Nanobody variants against ribosome-binding factor A

The target was ribosome-binding factor A from Clostridia, a protein that helps the small ribosomal subunit mature. Its site comprised an early helix, the following loop and strand, and a helix near the C-terminus. All structures and binding outcomes here were computed, not measured.

Target sequence: MKEKREKRLEKEFRKNIYELLTSKIKNPYITEMFAITAVTVTSDLETADVYVSVFSGSEEAKQRTFEAIASSAGEVRTLLSREMRIRTVPKLNFKKDESFAYGAKIDKIIDGFTYGEHNDDN

Starting nanobody: QLQLVESGGGLVQAGGSMRLSCAASGTISSFLMGWHRQAPGKQRELVAKIFRGVPDYDDSVKGRFTISRDNTKNTVYLQMNSLKVEDTAVYYCAALHFGGDPKQYWGQGTQVTVSS

A model of the two together, with the target as the first chain:
Amino acid sequence: MKEKREKRLEKEFRKNIYELLTSKIKNPYITEMFAITAVTVTSDLETADVYVSVFSGSEEAKQRTFEAIASSAGEVRTLLSREMRIRTVPKLNFKKDESFAYGAKIDKIIDGFTYGEHNDDN
Amino acid sequence: QLQLVESGGGLVQAGGSMRLSCAASGTISSFLMGWHRQAPGKQRELVAKIFRGVPDYDDSVKGRFTISRDNTKNTVYLQMNSLKVEDTAVYYCAALHFGGDPKQYWGQGTQVTVSS
């Protein structure tokens, strides 16, 4: 069972990594919308698995966006240290999140945003 | 809680131009920002969106409308040129963020009326 501190840190990484990738990282191949769906950090803070879900109708654009995000790991790690003011930032391993349940939830929100999701009665 | 307030709407003659603004109550640099519109009796539809500086447009407005953002002013713009009567609608600013649990915010809208 993870300590309360580790769970809090994982939530902070999830938020900050997303914000850095969307606002500070200038890689032009990050073209498709994405979410950071989970961050899992080891108790010694050496590594973090960062799960990413990319949203696009093009599998090629999805893969290109994911590879660009993953290739930014070093830059993200450096910026994360500055933004969170912590001395030790884990090595970031970006992984594809292929969870069906989370993907379905996010697809519905994206559909509502993109296609004027029809009905607030739900 | 991010709040979005649209402005700049009004009455314009067909062929004219109008610029809408959406002022956000907080930082928007990490958000997908969009403009939607709803004409009387119709469903709300996406007009334009911008993610990380990459814009995308509905075919009905491509070449006529331009979305832009100024992250230093927490403001999103929609420049509308060559306006047509069918562009008449309430225009809504929207924001979407996935930096945790998904977050979606909408403004209250601004009326755009294009007269022939």
């Amino acid at each position: 069972m993870k300590e309360k501190r580790e769970k809090r840190l994982e939530k902070e990484f999830r938020k900050n990594i997303y914000e850095l990738l969307t606002s500070k990282i200038k890689n032009p191949y990050i073209t498709e919308m994405f979410a950071i769906t989970a961050v899992t950090v080891t108790s010694d803070l050496e590594t973090a698995d960062v799960y990413v879900s990319v949203f696009s109708g093009s599998e090629e654009a999805k893969q290109r966006t994911f590879e660009a995000i993953a290739s930014s790991a070093g830059e993200v790690r450096t910026l994360l240290s500055r933004e969170m003011r912590i001395r030790t930032v884990p090595k970031l391993n970006f992984k594809k999140d292929e969870s069906f349940a989370y993907g379905a939830k996010i697809d519905k929100i994206i559909d509502g945003f993109t296609y004027g999701e029809h009905n607030d009665d739900n | 809680q991010l709040q979005l307030v649209e402005s700049g709407g009004g009455l314009v003659q067909a062929g004219g131009s109008m610029r809408l603004s959406c002022a956000a109550s907080g930082t928007i640099s990490s958000f997908l920002m969009g403009w939607h519109r709803q004409a009387p009796g119709k469903q709300r539809e996406l007009v334009a969106k911008i993610f990380r500086g990459v814009p995308d447009y509905d075919d009905s407005v491509k070449g006529r409308f331009t979305i832009s953002r100024d992250n230093t002013k927490n403001t999103v713009y929609l420049q509308m040129n060559s306006l047509k009567v069918e562009d008449t609608a309430v225009y809504y600013c929207a924001a979407l963020h996935f930096g945790g649990d998904p977050k979606q915010y909408w403004g209250q809208g601004t009326q755009v009326t294009v007269s022939s």

Numbering runs sequentially along each chain, without an antibody scheme. Every substitution was in the nanobody, and each mutant was compared with its parent, the best design so far.

1. The first mutant had phenylalanine in place of Gly34 in CDR1 and glutamate in place of Gln104 in CDR3. Both old residues grazed target Phe113, and Gln104 also Ile109. It ranked level with the parent, which stayed. Both replacements packed against target Phe113, but binder Leu32 lost that contact and Phe98 lost others, perhaps cancelling any gain.

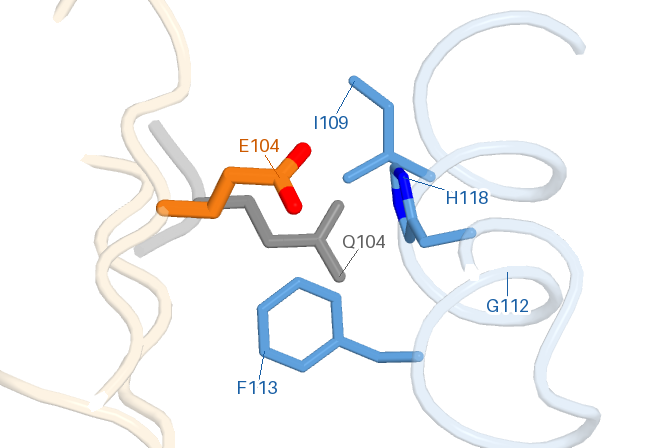
Glutamate (orange) in place of Gln104 (gray), with target Ile109 and Phe113 (blue). Dashes in these pictures mark polar contacts in a single prediction; only those that persist from model to model count as bonds in the text.

2. Next came glutamine in place of Arg52 in CDR2 and tyrosine in place of Phe98 in CDR3. Arg52 had hydrogen-bonded to the target backbone at Leu21, Ile25, Asn27 and Ile30; Phe98 lay among target Tyr18, Met33, Ala35, Ile106 and Ile110. The mutant ranked lower. Tyrosine kept that packing but lost a backbone hydrogen bond to target Tyr18, while glutamine bonded only to target Thr22. The lost bonds probably mattered.

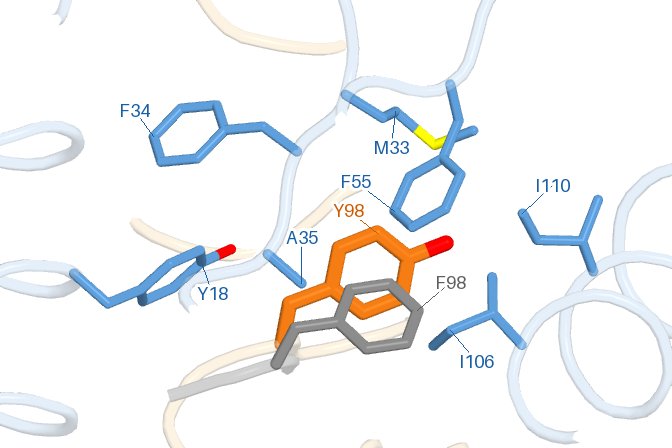
Tyrosine in place of Phe98, with target Tyr18, Met33 and Phe55.

3. Leucine in place of Phe51 in CDR2 accompanied valine in place of Pro102 in CDR3. Phe51 had rested on target Thr22, Glu32, Met33 and Phe34, and Pro102 on target Ile109. This was a far poorer predicted binder. No reliable pose emerged, leaving the cause unclear.

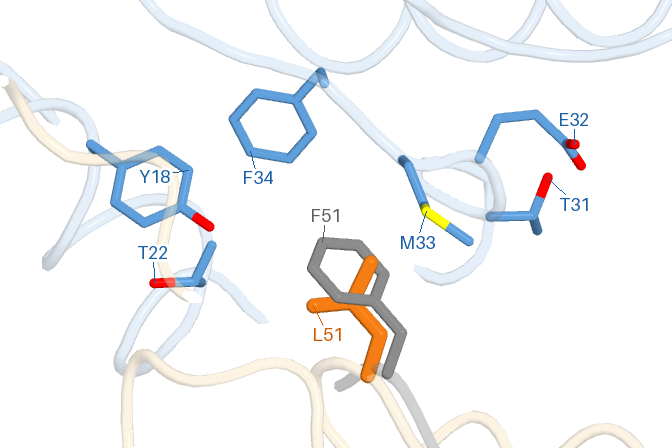
Leucine in place of Phe51, with target Thr22, Met33 and Phe34.

4. Histidine in place of Phe51 and serine in place of Arg52 altered neighbors that both touched target Thr22 and the loop. The pair ranked far lower. The complex was uncertain, but losing hydrophobic packing and arginine's reach together may have been costly.

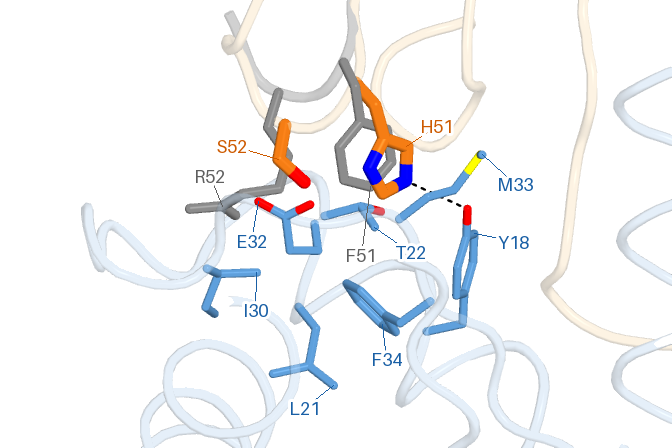
Histidine and serine in place of Phe51 and Arg52, with target Thr22 and Ile30.

5. In CDR3, leucine went in place of Ala95, which brushed target Phe113, and tyrosine in place of Asp101, which had no steady partner. Predicted binding was much poorer. Neither replacement made firm contact, and binder His36 lost its hydrogen bond to the backbone of target Phe113. Added bulk may have shifted CDR3, though the contacts hardly explained so large a drop.

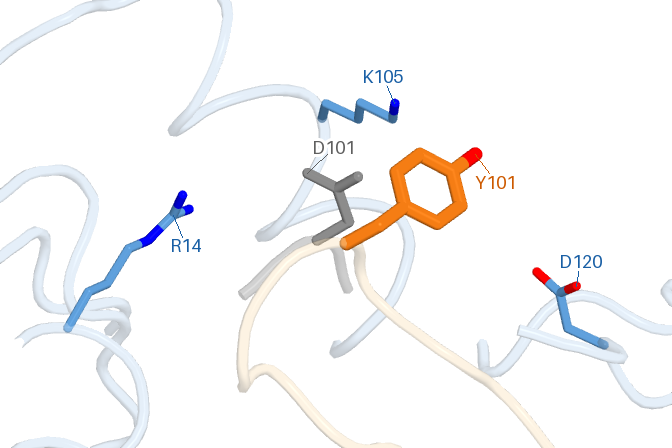
Tyrosine in place of Asp101, with target Arg14 and Lys105.

6. This mutant carried serine in place of Arg52, the target loop's hydrogen-bond partner, and alanine in place of Gly100, which skimmed target Arg14 and Tyr102. It ranked far below the parent. Serine only grazed target Leu21, Thr22 and Ile30, presumably too short to bridge the backbone carbonyls, while alanine still skimmed Arg14.

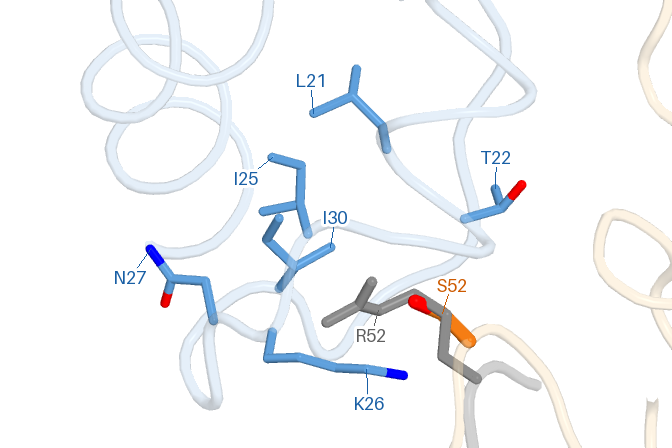
Serine in place of Arg52, with target Leu21, Ile25 and Asn27.

7. Histidine in place of Ser30 in CDR1 came with phenylalanine in place of Arg52. Ser30 had hydrogen-bonded to target Tyr18 and Thr22, and Arg52 to the adjoining loop. A much poorer predicted binder resulted, with no dependable pose. Phenylalanine's ring cannot donate arginine's hydrogen bonds, which plausibly contributed.

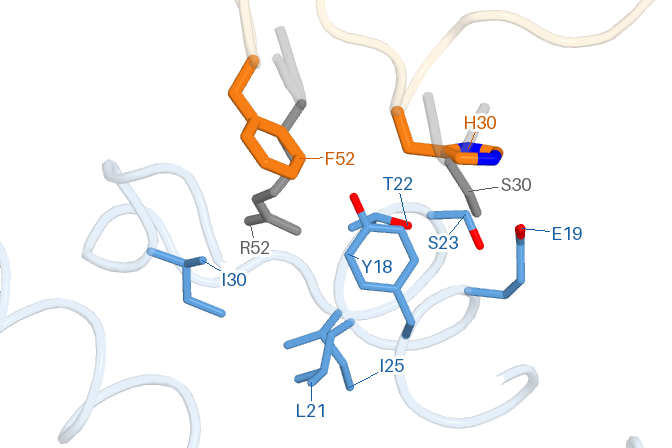
Histidine and phenylalanine in place of Ser30 and Arg52, with target Tyr18 and Thr22.

8. Valine in place of Phe51 and histidine in place of Arg52 changed the pair covering the target's loop and Phe34. The mutant ranked lower. Valine retained only target Met33; histidine moved onto target Ile30, Thr31 and Phe34 and bonded to the Glu32 backbone. That apparently did not repay the original contacts.

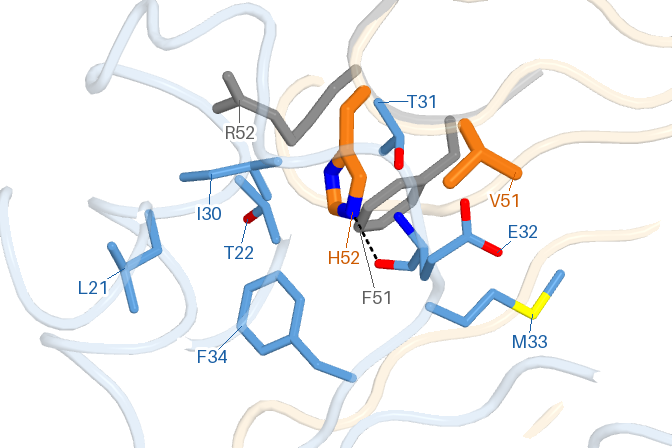
Valine and histidine in place of Phe51 and Arg52, with target Glu32 and Met33.

9. The same loop-facing pair then received leucine in place of Phe51 and histidine in place of Arg52. This version ranked far lower and could not be placed reliably. Why leucine fared worse than valine remained unexplained.

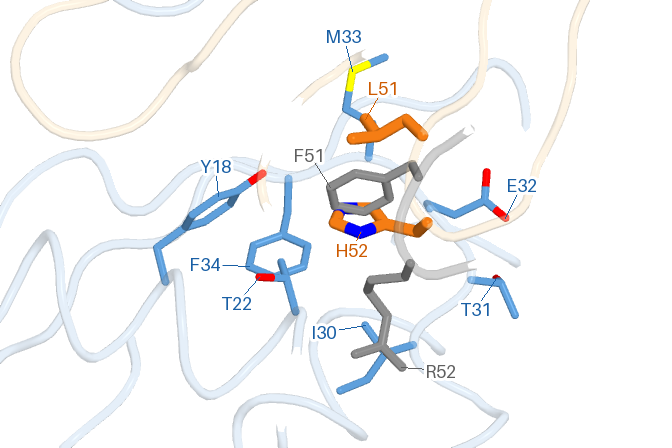
Leucine and histidine in place of Phe51 and Arg52, with target Ile30 and Met33.

10. Asparagine went in place of Arg52, which gripped the target backbone, and serine in place of His97 in CDR3, which leaned on target Tyr18. The result was a poorer predicted binder. Asparagine merely brushed the loop and serine had no steady partner, suggesting that both lacked reach.

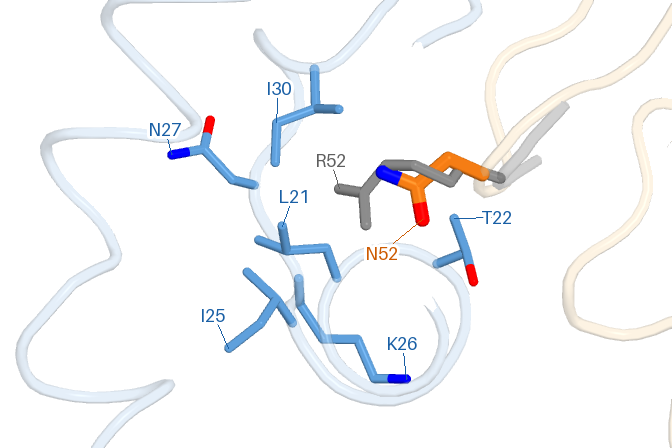
Asparagine in place of Arg52, with target Ile25, Asn27 and Ile30.

11. Leucine in place of Phe51 returned, with lysine in place of Pro102; the old rings had touched target Met33 and Ile109, respectively. The mutant ranked much lower, without a trustworthy pose. Every Leu51 mutant had behaved this way, casting suspicion on that substitution, although it was never tested alone.

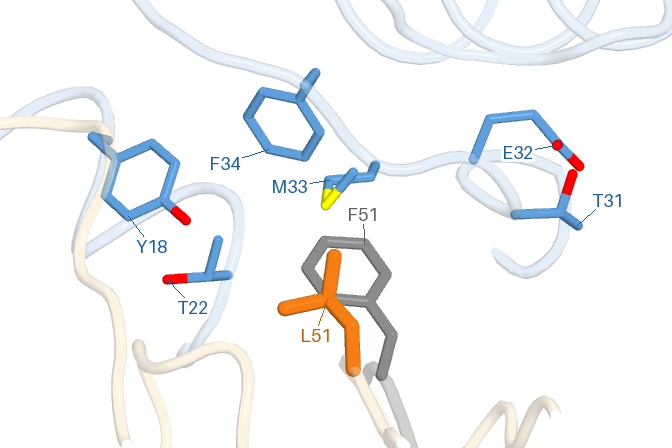
Leucine in place of Phe51, with target Glu32, Met33 and Phe34.

12. Leucine in place of Phe98 was paired with glutamine in place of Gly99. Phe98 had occupied the hydrophobic patch between target Tyr18 and Ile110, while Gly99 grazed target Lys15 and Tyr18. This mutant ranked higher and became the parent. Leucine packed against target Met33 and Ile110; glutamine met target Tyr18 and Ile36, bonding to the latter's backbone. Either a better fit or the new bond could have helped.

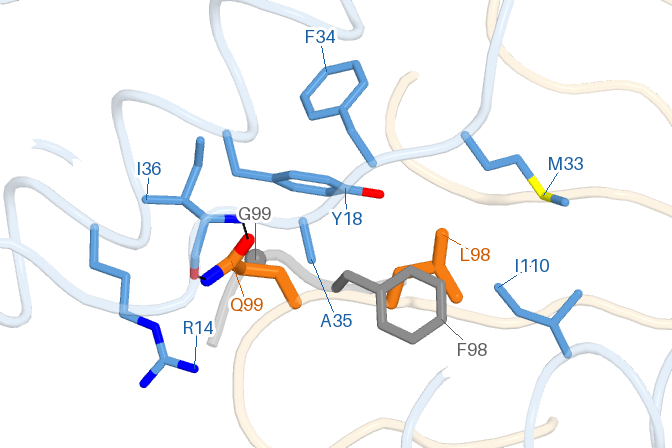
Leucine and glutamine in place of Phe98 and Gly99, with target Tyr18, Ile36 and Ile110.

13. Glycine went back in place of Gln99, the partner of target Tyr18 and Ile36, with threonine in place of Lys103, which had no steady contact. The ranking scarcely moved, and the parent stayed. Threonine found no partner and the Ile36 bond vanished, but binder Leu98 gained target Tyr18 and Ile106. This suggested that leucine could sustain the earlier gain without glutamine.

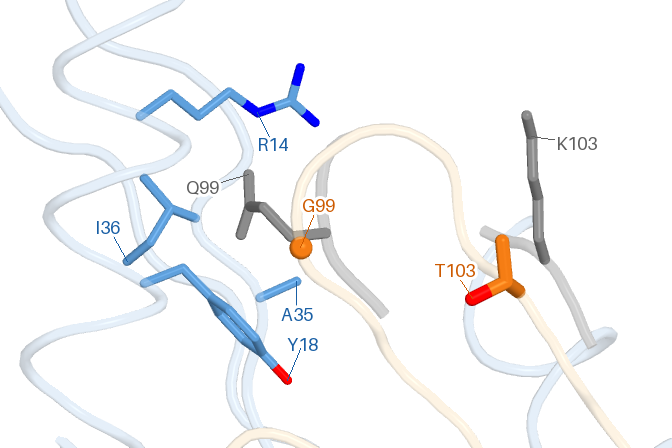
Glycine and threonine in place of Gln99 and Lys103, with target Tyr18 and Ile36.

14. Tyrosine in place of Leu32 in CDR1 joined alanine in place of Pro102. Leu32 had spanned target Met33 and Phe113, and Pro102 target Ile106 and Ile109. Predicted binding was poorer. Tyrosine kept its partners and bonded to the backbone of target Phe34, but alanine lost Ile106, and binder Phe51 and Leu96 also shed contacts. Lost packing may have outweighed the added bond.

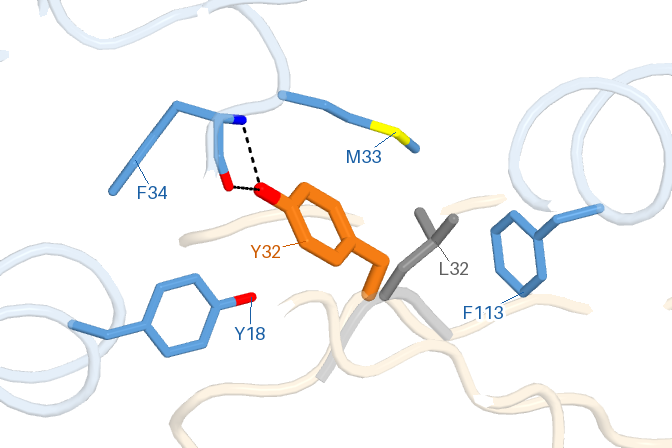
Tyrosine in place of Leu32, with target Met33, Phe34 and Phe113.

15. Lysine was put in place of Phe51, which lay against target Met33 and Phe34, and isoleucine in place of Gln104, by now packed against target Phe113. The mutant ranked far lower. No convincing pose formed, possibly because a charge suited the ring's largely nonpolar seat badly.

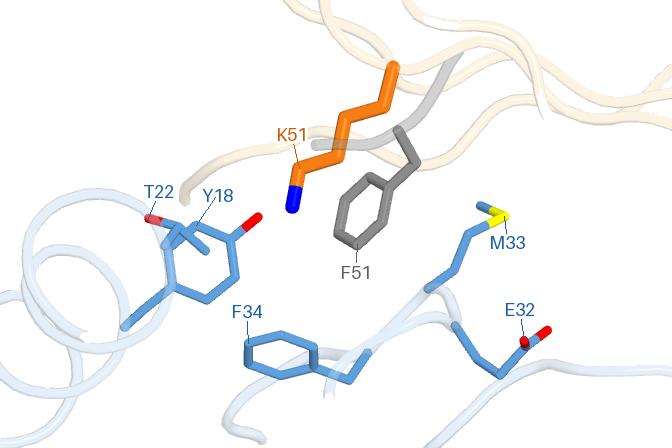
Lysine in place of Phe51, with target Thr22, Met33 and Phe34.

16. Glycine in place of Gln99 came with leucine in place of Gln104. The former glutamine had touched target Tyr18 and Ile36, the latter target Phe113. This was a better predicted binder, and both substitutions were kept. Glycine only brushed Tyr18, whereas leucine covered target Ile109, Gly112 and Phe113. Since restoring glycine had accompanied no gain before, wider hydrophobic contact along this helix was the likelier cause.

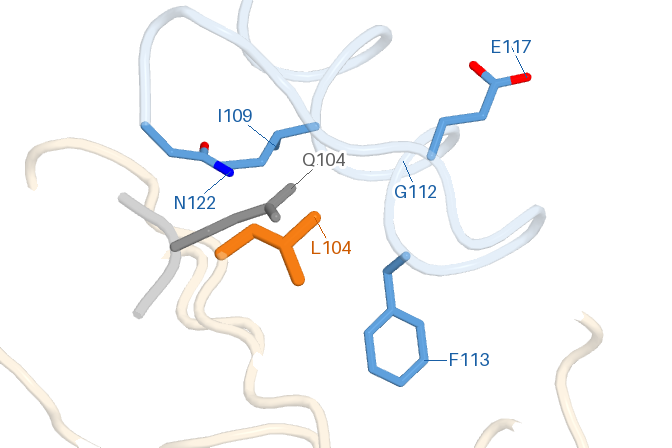
Leucine in place of Gln104, with target Ile109, Gly112 and Phe113.

That mutant was the best overall and ranked far higher than the start, differing only by leucine in place of Phe98 and of Gln104.

Final nanobody: QLQLVESGGGLVQAGGSMRLSCAASGTISSFLMGWHRQAPGKQRELVAKIFRGVPDYDDSVKGRFTISRDNTKNTVYLQMNSLKVEDTAVYYCAALHLGGDPKLYWGQGTQVTVSS

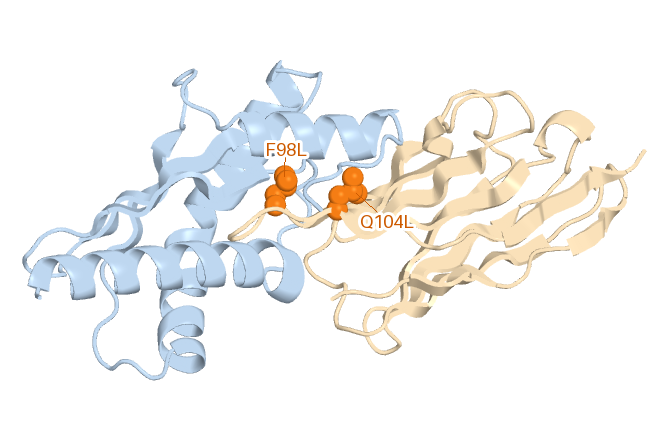
The final complex, with the target pale blue, the nanobody pale orange, and its Leu98 and Leu104 side chains as orange spheres.

So what did this target want? At its loop and strand, the predictions favored binder Arg52, long enough to donate hydrogen bonds across the backbone, beside the nonpolar ring of Phe51. Around target Ile109, Ile110 and Phe113, they favored hydrophobic side chains: leucines at binder positions 98 and 104, alongside the retained Leu32, Leu96 and Pro102. Binder Ser30 and His97 held the early helix, and His36 the backbone of the later one.

The predictions disfavored smaller or charged residues at binder position 51, shorter or aromatic ones at 52, and added bulk at 95 and 101 together, though all were tested in pairs. An extra hydrogen bond brought no predicted advantage when nearby packing was lost with it.